# Substitutions in a minibinder against NuoE

The target was NADH-quinone oxidoreductase subunit NuoE from Clostridia: MENENCQCIENQIKEDMVQILEKYTTDRDNLIQILNETQEKFGYIPKTSQLEISKYLNIPMAEVYGVITFYSRFTLEPKGKYAISVCLGTACFVKGSEQILNRLKDRLKIDVGQTTADGKFSIDATRCVGACGLAPIFTVNNEVHGKATVKKLDEVLDELMSK

The starting design was an 82-residue minibinder: SAEELLKEAREILKRVESGEMLMLKVMNIMFKMHEFLPDEEFDERLVEIQKKYGRRAFREIEAQREFLREIIELFEEMVARQ

Predicted structure:
């Protein structure tokens, strides 16, 4: 039962990767674009996807993994039930989004790209959310919280943690 | 050659030890080492070293220094087995 579910998930990821990879030649210069599509499709880069990309482009796993960790936009863990994203675009950064992000990391005891052990929360950082006039901004599963403060973040987290 | 790659890696390490963050050079030398020695065990162990340091290998000078030392040591070990 549990092994059957793991195999089905792995097979589904492989099938999805075929659809992504068939859009590209096997040129290794396609790695970043393929990783971007993979991230968009799954919300992270599954190990199965890394293996399929490695085989398709003839790139060693150490290189694939290194590129994923080198660029902050890629994540190695699936999103949590409440995916919290902090905008680090120039407008938000100037108005203190780093303080919001640091508080979030402290409250959840995880770093950007990680998910809490119970699977409830994940942290992501993004450059553009399209609402810079409301900076600083964080979102919870696409719900925008503008003119954010540490107090506002704490209130939202307290509410979500009580559920 | 292995000797040329090790010389390049040690020069990078010397700069990292002096306080220079050399993210791209560290990543590139790791890739060159694997290109020279396309061995499955080497690849797997390189991934394990990367997992040990995570993103810190590219963002923290002390982690980068130790990461590079481990990669060099591993490469020396793997070349010696050939």
């Amino acid at each position: 039962m549990e092994n059957e579910n793991c195999q089905c998930i792995e097979n589904q990821i492989k099938e999805d990767m075929v659809q992504i990879l068939e859009k590209y030649t096997t040129d290794r210069d396609n790695l970043i674009q393929i990783l971007n599509e993979t991230q968009e499709k799954f919300g992270y880069i599954p190990k199965t996807s890394q293996l399929e990309i490695s085989k398709y482009l003839n790139i060693p796993m150490a290189e694939v993994y290194g590129v994923i960790t080198f660029y902050s936009r890629f994540t190695l863990e699936p999103k949590g039930k409440y995916a919290i994203s902090v905008c680090l675009g120039t407008a938000c950064f100037v108005k203190g989004s780093e303080q919001i992000l640091n508080r979030l990391k402290d409250r959840l005891k995880i770093d950007v790209g990680q998910t809490t052990a119970d699977g409830k929360f994940s942290i992501d950082a993004t450059r553009c959310v399209g609402a810079c006039g409301l900076a600083p901004i964080f979102t919870v599963n696409n719900e925008v919280h503008g003119k954010a403060t540490v107090k506002k973040l704490d209130e939202v987290l307290d509410e979500l943690m009580s559920k | 050659s292995a000797e040329e790659l090790l010389k390049e890696a040690r020069e990078i390490l010397k700069r990292v030890e002096s306080g220079e963050m050399l993210m791209l050079k560290v990543m590139n030398i790791m890739f060159k080492m694997h290109e020279f020695l396309p061995d499955e065990e080497f690849d797997e162990r390189l991934v394990e070293i990367q997992k040990k340091y995570g993103r810190r290998a590219f963002r923290e000078i002390e982690a980068q220094r130790e990461f590079l030392r481990e990669i060099i040591e591993l490469f020396e070990e793997m070349v010696a087995r050939q």

The site covered target residues P60 to F74, a largely helical stretch, with K47 and D111 nearby. Binder helix 2 lay against target P60, E63 and F70, helix 3 against P60 to G66, and helix 4 against T69 to F74.

All structures and outcomes here were computed, and none was measured. Each mutant was made from the best design at that point, called the parent, and compared with it. Substitutions always refer to the binder.

## M27F and Q50Y

M27F with Q50Y was predicted to weaken binding sharply. In the parent, M27 in helix 2 rested on target F70, while Q50 in helix 3 hydrogen-bonded to the backbone of target A62 and G66. The mutant could not be placed reliably. Aromatic rings may have been too bulky here, though neither substitution was isolated.

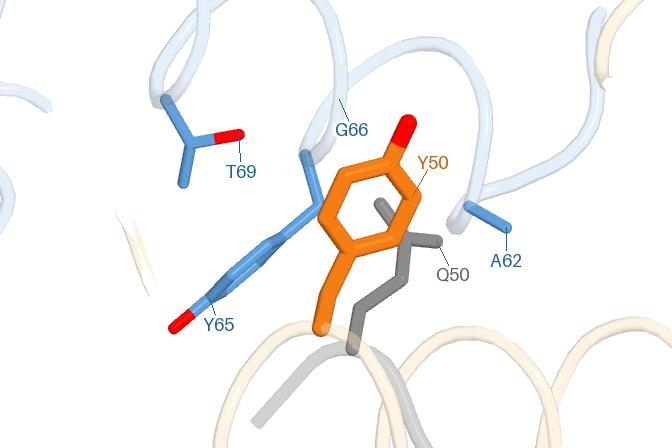
Q50Y near target A62, Y65, G66 and T69, with the old side chain gray, the new one orange and target residues blue. Only one of the repeated predictions is pictured each time, with dashes for its possible hydrogen bonds; the text follows the consensus of the predictions, so the two can differ.

## L46V

With L46V, computed binding went up, and the mutant became the parent. The smaller helix 3 side chain still touched target A62. Nearby, binder Q50 gained contact with A62 but lost its hydrogen bond to target G66. This suggested a small repacking, without clearly explaining the gain.

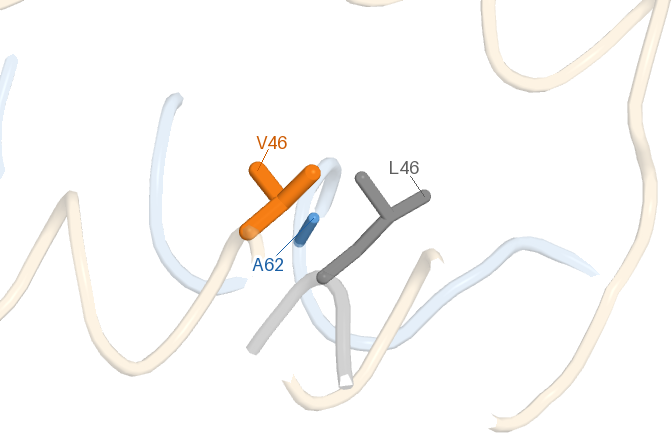
L46V beside target A62.

## M23P, M27L, F58L and R59K

Together, M23P, M27L, F58L and R59K were predicted to be neutral, so the parent stayed. The new residues at 23, 27 and 58 all still met target F70, although L27 traded target V67 for G66 and L58 lost target T69. K59 did not keep arginine's hydrogen bond to the F70 backbone. The nonpolar cover over F70 seemed to accept different shapes.

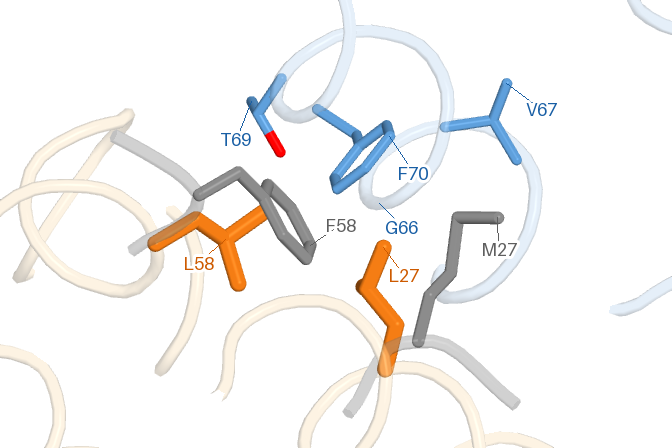
F58L and M27L around target G66, V67, T69 and F70.

## D43E and F58M

Computed binding fell steeply with D43E and F58M. Binder D43, in helix 3, had hydrogen-bonded to the backbone of target M61 and A62, and F58, in helix 4, had covered target T69 and F70. No dependable complex emerged, and this pair alone could not separate the longer acid from the lost ring.

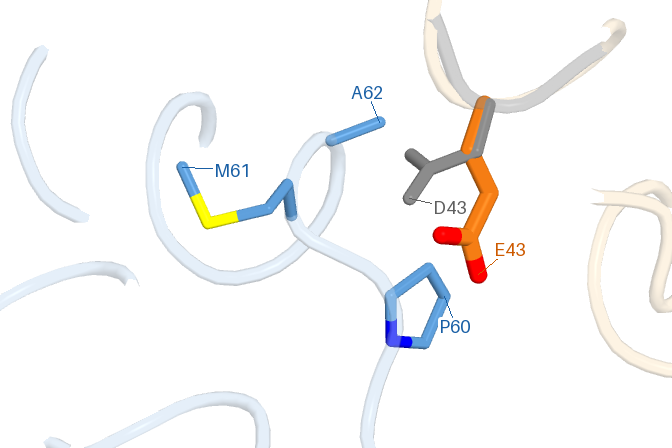
D43E overlaid on the parent's pose, with target P60, M61 and A62.

## M23I, F31N, K51L and R59L

The combination of M23I, F31N, K51L and R59L was predicted to be strongly deleterious. Binder M23 and R59 had engaged target F70, F31 had lain against target E63 and V67, and K51 against target Y65. The mutant's placement was uncertain. Losing the ring at 31 or the hydrogen bond at 59 might have contributed.

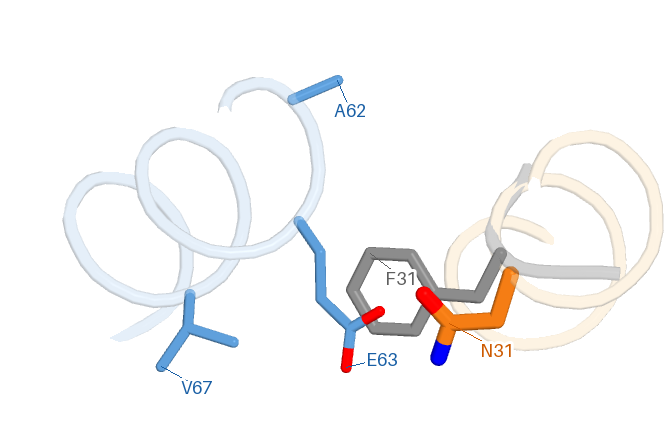
F31N superimposed on the parent's pose, near target A62, E63 and V67.

## H34N and F58Y

H34N with F58Y was predicted to strengthen binding, and both were carried forward. N34, in helix 2, kept contact with target P60 but left A62. Y58 added a hydroxyl while preserving the ring against target T69 and F70. Elsewhere, binder F31 reached target G66, and binder E35 formed a salt bridge with target R28 while nearing the like-charged E63. Neither substitution could be credited separately.

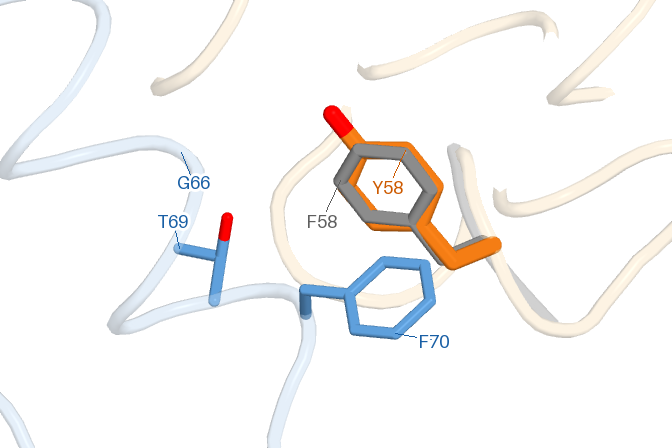
F58Y with target G66, T69 and F70.

## Q50N

Q50N sent computed binding far down. The parent's glutamine had hydrogen-bonded to the backbone of target A62 and leaned on A62 and Y65, whereas the mutant had no trustworthy pose. Asparagine offers the same amide on a side chain one carbon shorter, so it probably could not reach the backbone.

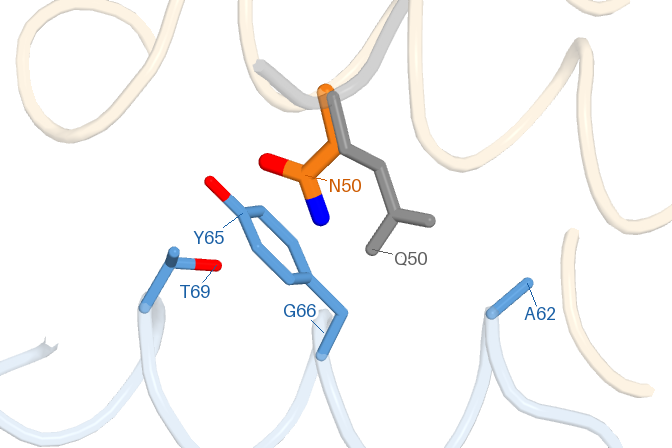
Q50N laid over the parent's pose, with target A62, Y65, G66 and T69.

## F31Y, K32M, V46L and A57P

F31Y, K32M, V46L and A57P were jointly predicted to be beneficial, giving a new parent. Y31 retained target E63 but gave up G66 and V67, and the restored L46 still touched target A62. Positions 32 and 57 had no lasting target contact before or after. Binder M27 moved onto target G66, both M23 and M27 left target F70, and the salt bridge from binder E35 disappeared. These contacts did not explain the improvement.

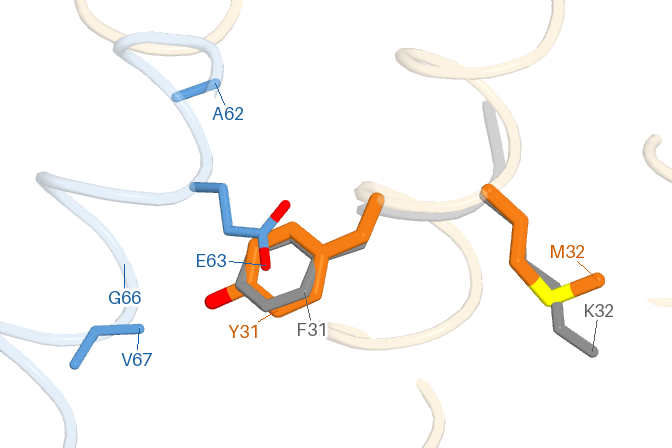
F31Y and K32M, with the old binder laid onto the new pose near target A62, E63, G66 and V67.

## L24G, Y31V, K51E and R59E

A large drop in computed binding followed L24G, Y31V, K51E and R59E. G24 only grazed target F70, which leucine had covered, and V31 lost target E63. E51 replaced a like-charge pairing with a salt bridge to target K47, but E59 gave up the bridge that R59 now made to target D111. The binder shifted, regaining F70 through M23 and M27 while V47 lost target Y65. One attractive new charge pair did not rescue the set.

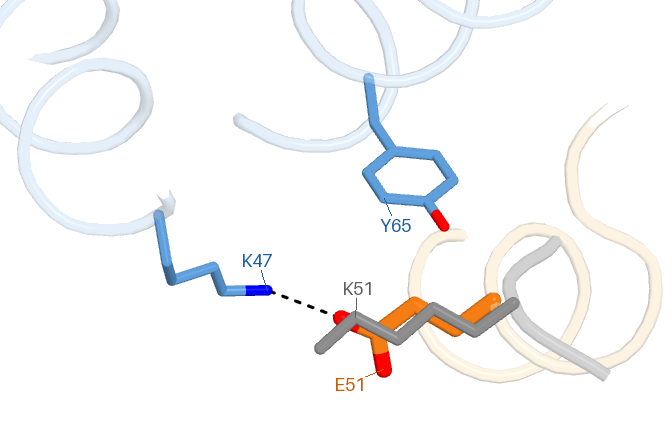
K51E beside target K47 and Y65.

## D43E

On its own, D43E was predicted to weaken binding greatly. Aspartate had nestled against target P60 and M61 and bonded to the backbone of M61 and A62, while glutamate yielded no credible pose. The charge was unchanged, which pointed to geometry: the extra carbon probably carried the carboxylate past the backbone NH groups. This substitution might also have sufficed for the earlier loss alongside F58M.

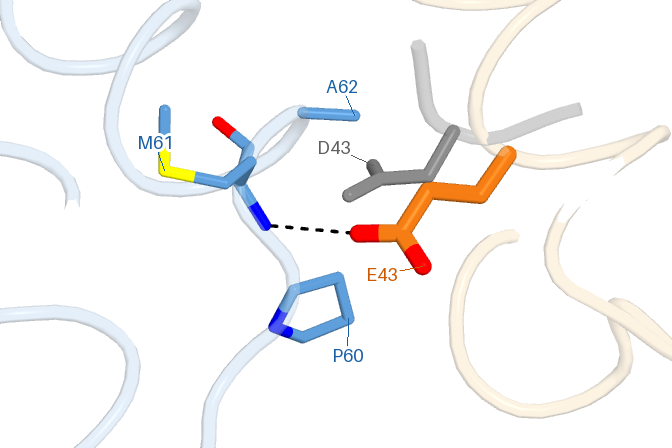
D43E with target P60, M61 and A62.

## Y31R, D43R, R55V and R59P

Y31R, D43R, R55V and R59P together proved highly deleterious in the prediction. Binder R55, in helix 4, had hydrogen-bonded to the backbone of target I68, T69, Y71 and F74, which a valine side chain cannot do. The set also reversed the charge at 43 and removed the ring facing target E63 and the partner of target D111. The complex was left ill-defined, with several possible causes.

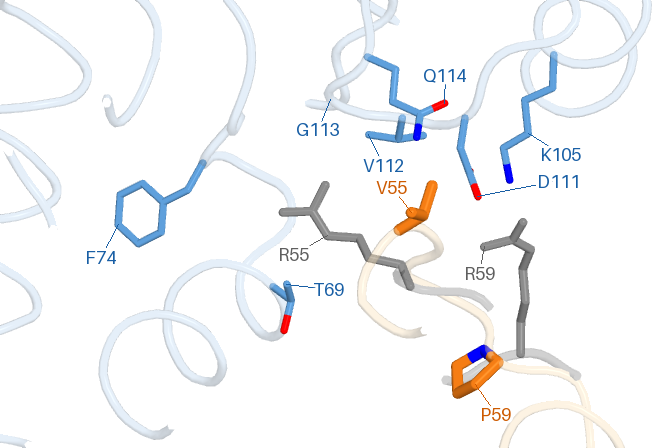
R55V and R59P overlaid on the parent's pose, with target T69, F74, K105 and D111 to Q114.

## K51R

K51R left computed binding about level, and the parent was retained. Lysine had rested on target Y65, close to the like-charged target K47. Arginine merely brushed Y65 and no longer sat close to K47. Weaker packing and less repulsion may have cancelled, or both may have mattered little.

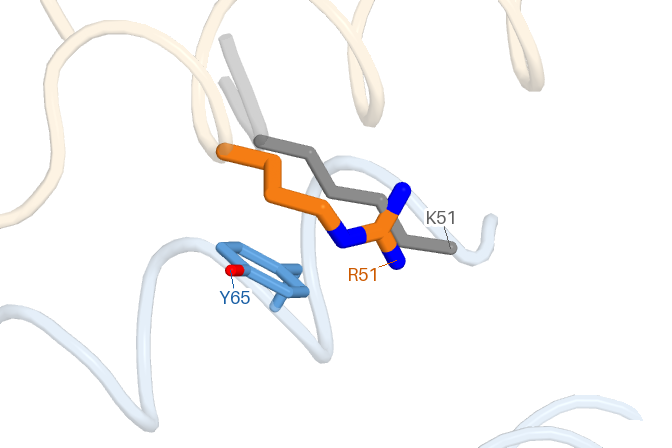
K51R next to target Y65.

## M27Q

The prediction for M27Q was much weaker binding. Methionine had lain on target G66, which glutamine scarcely reached, and a new contact between binder L37 and target P60 did not compensate. Glycine leaves a helix surface exposed, and a nonpolar side chain probably covered it better than an amide. That fitted the earlier neutral mutant containing M27L.

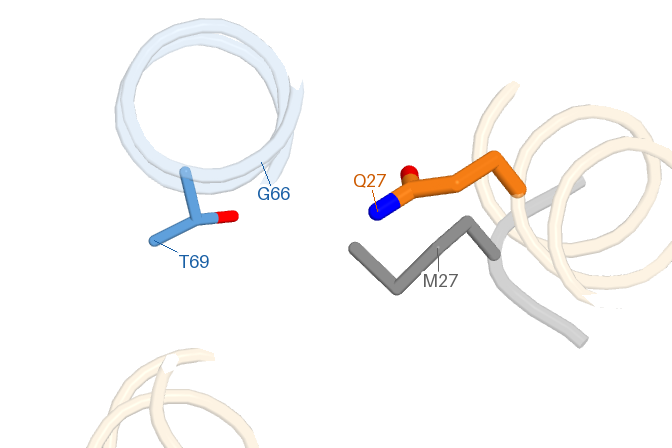
M27Q near target G66 and T69.

## Y31M, E35D, L46D and V47L

Computed binding went down heavily with Y31M, E35D, L46D and V47L. Binder Y31 had touched target E63, L46 had touched target A62, and V47 had fitted against target M61, A62 and Y65; E35 had no stable partner. No convincing pose remained. A charge at 46, where both leucine and valine had served, was one plausible cause, and crowding at 47 another.

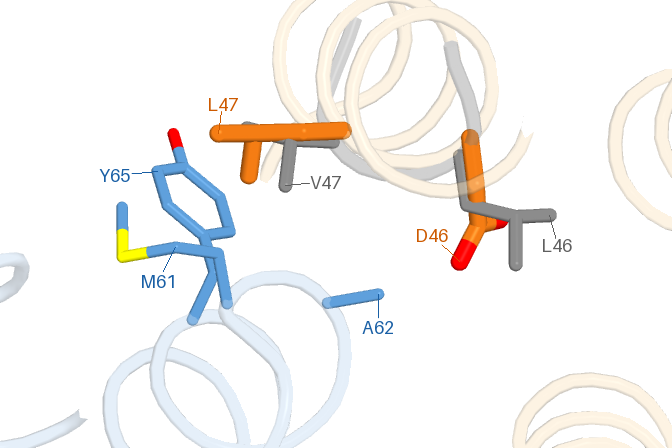
V47L and L46D superimposed on the parent's pose, with target M61, A62 and Y65.

## D43E, V47I, R55K and R59E

The mutant carrying D43E, V47I, R55K and R59E was predicted to bind far more weakly. Its position on the target was unresolved. Lysine lacks the broad guanidinium with which R55 had bonded to the target backbone, and E59 would put an acid opposite target D111. However, D43E had been damaging alone, so little could be concluded about the others.

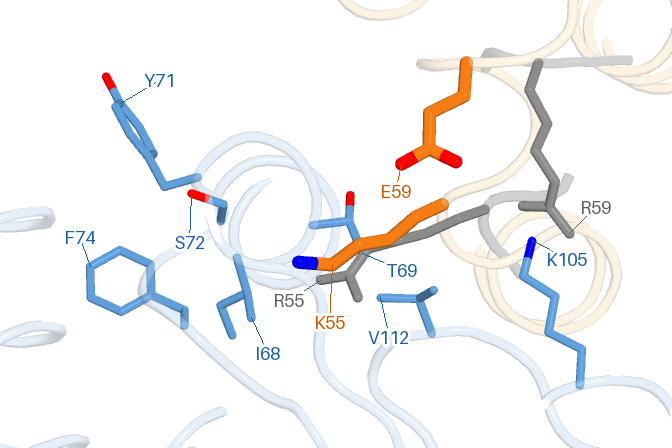
R55K and R59E with target I68, T69, Y71, S72, F74, K105 and V112.

## N28R, D43Q, K51E and R55K

Combining N28R, D43Q, K51E and R55K lowered computed binding severely. Binder N28 had made no consistent contact, and K51 had lain on target Y65. D43Q and R55K altered the residues that gripped the target backbone at opposite ends of the site. That may explain why no reliable pose was found, though the effects were not separable.

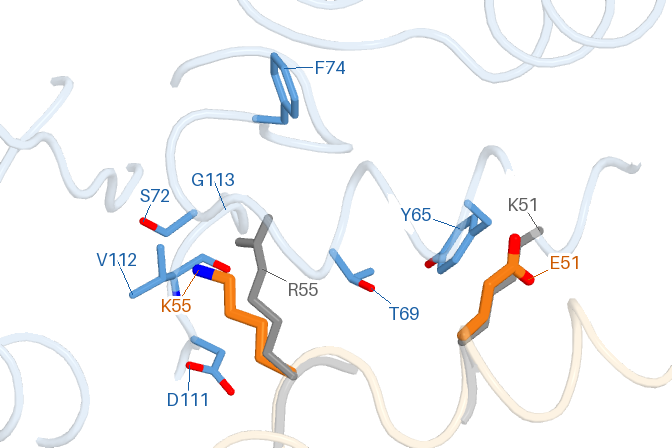
R55K and K51E laid over the parent's pose, with target Y65, T69, S72, F74 and D111 to G113.

## Y31L, L46I, Q50Y and R55S

Y31L, L46I, Q50Y and R55S were predicted to be very deleterious as a group. Positions 31 and 46, which had touched target E63 and A62, remained hydrophobic. Tyrosine, however, replaced the amide that had bonded to target A62 and G66, and serine was probably too short to span the backbone groups reached by R55. The binder could not be positioned with any certainty.

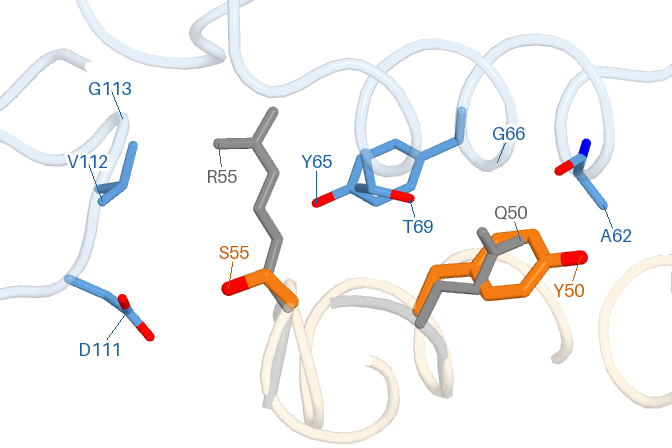
R55S and Q50Y overlaid on the parent's pose, with target A62, Y65, G66, T69 and D111 to G113.

## The final design

The best design overall was the mutant made with F31Y, K32M, V46L and A57P: SAEELLKEAREILKRVESGEMLMLKVMNIMYMMNEFLPDEEFDERLVEIQKKYGRRPYREIEAQREFLREIIELFEEMVARQ

It differed from the start by F31Y, K32M, H34N, A57P and F58Y, with position 46 back at leucine. Its interface was modelled with confidence, and its predicted binding was far stronger than the starting design's.

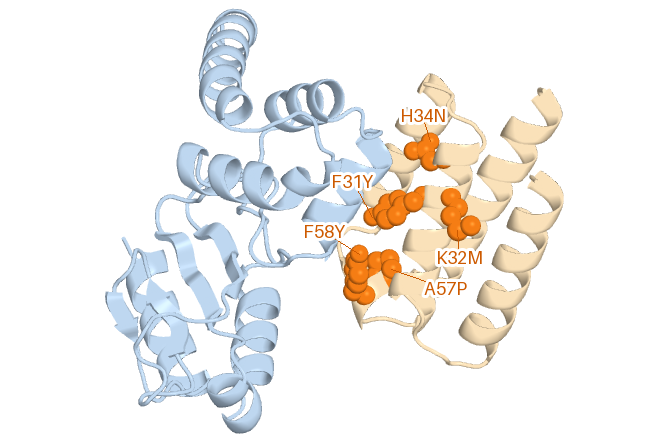
The final complex, with the target pale blue, the binder pale orange and side chains that differ from the start as orange spheres.

## What the target wants

The predictions favored precisely sized polar side chains bonding to the target's backbone. Binder D43 served target M61 and A62, and binder Q50 served A62 and G66. Lengthening the first or shortening the second was enough to cut computed binding sharply. Binder R55, bonding to target I68, T69, Y71 and F74, also looked worth keeping, although it was only ever replaced alongside other residues.

Around these anchors, the models favored nonpolar packing: binder M27 over target G66, leucine or valine at 46 against target A62, V47 against target M61, A62 and Y65, and L24 and Y58 on target F70. The improved designs kept a ring at 31 beside target E63, and the best had N34 at target P60 and R59 paired with target D111. Position 51 accepted lysine or arginine.

The predictions argued most clearly against resizing D43 or Q50 and against a polar amide at 27. With less certainty, because the evidence came from combined substitutions, they also disfavored replacing R55 or putting an acid at 46 or 59.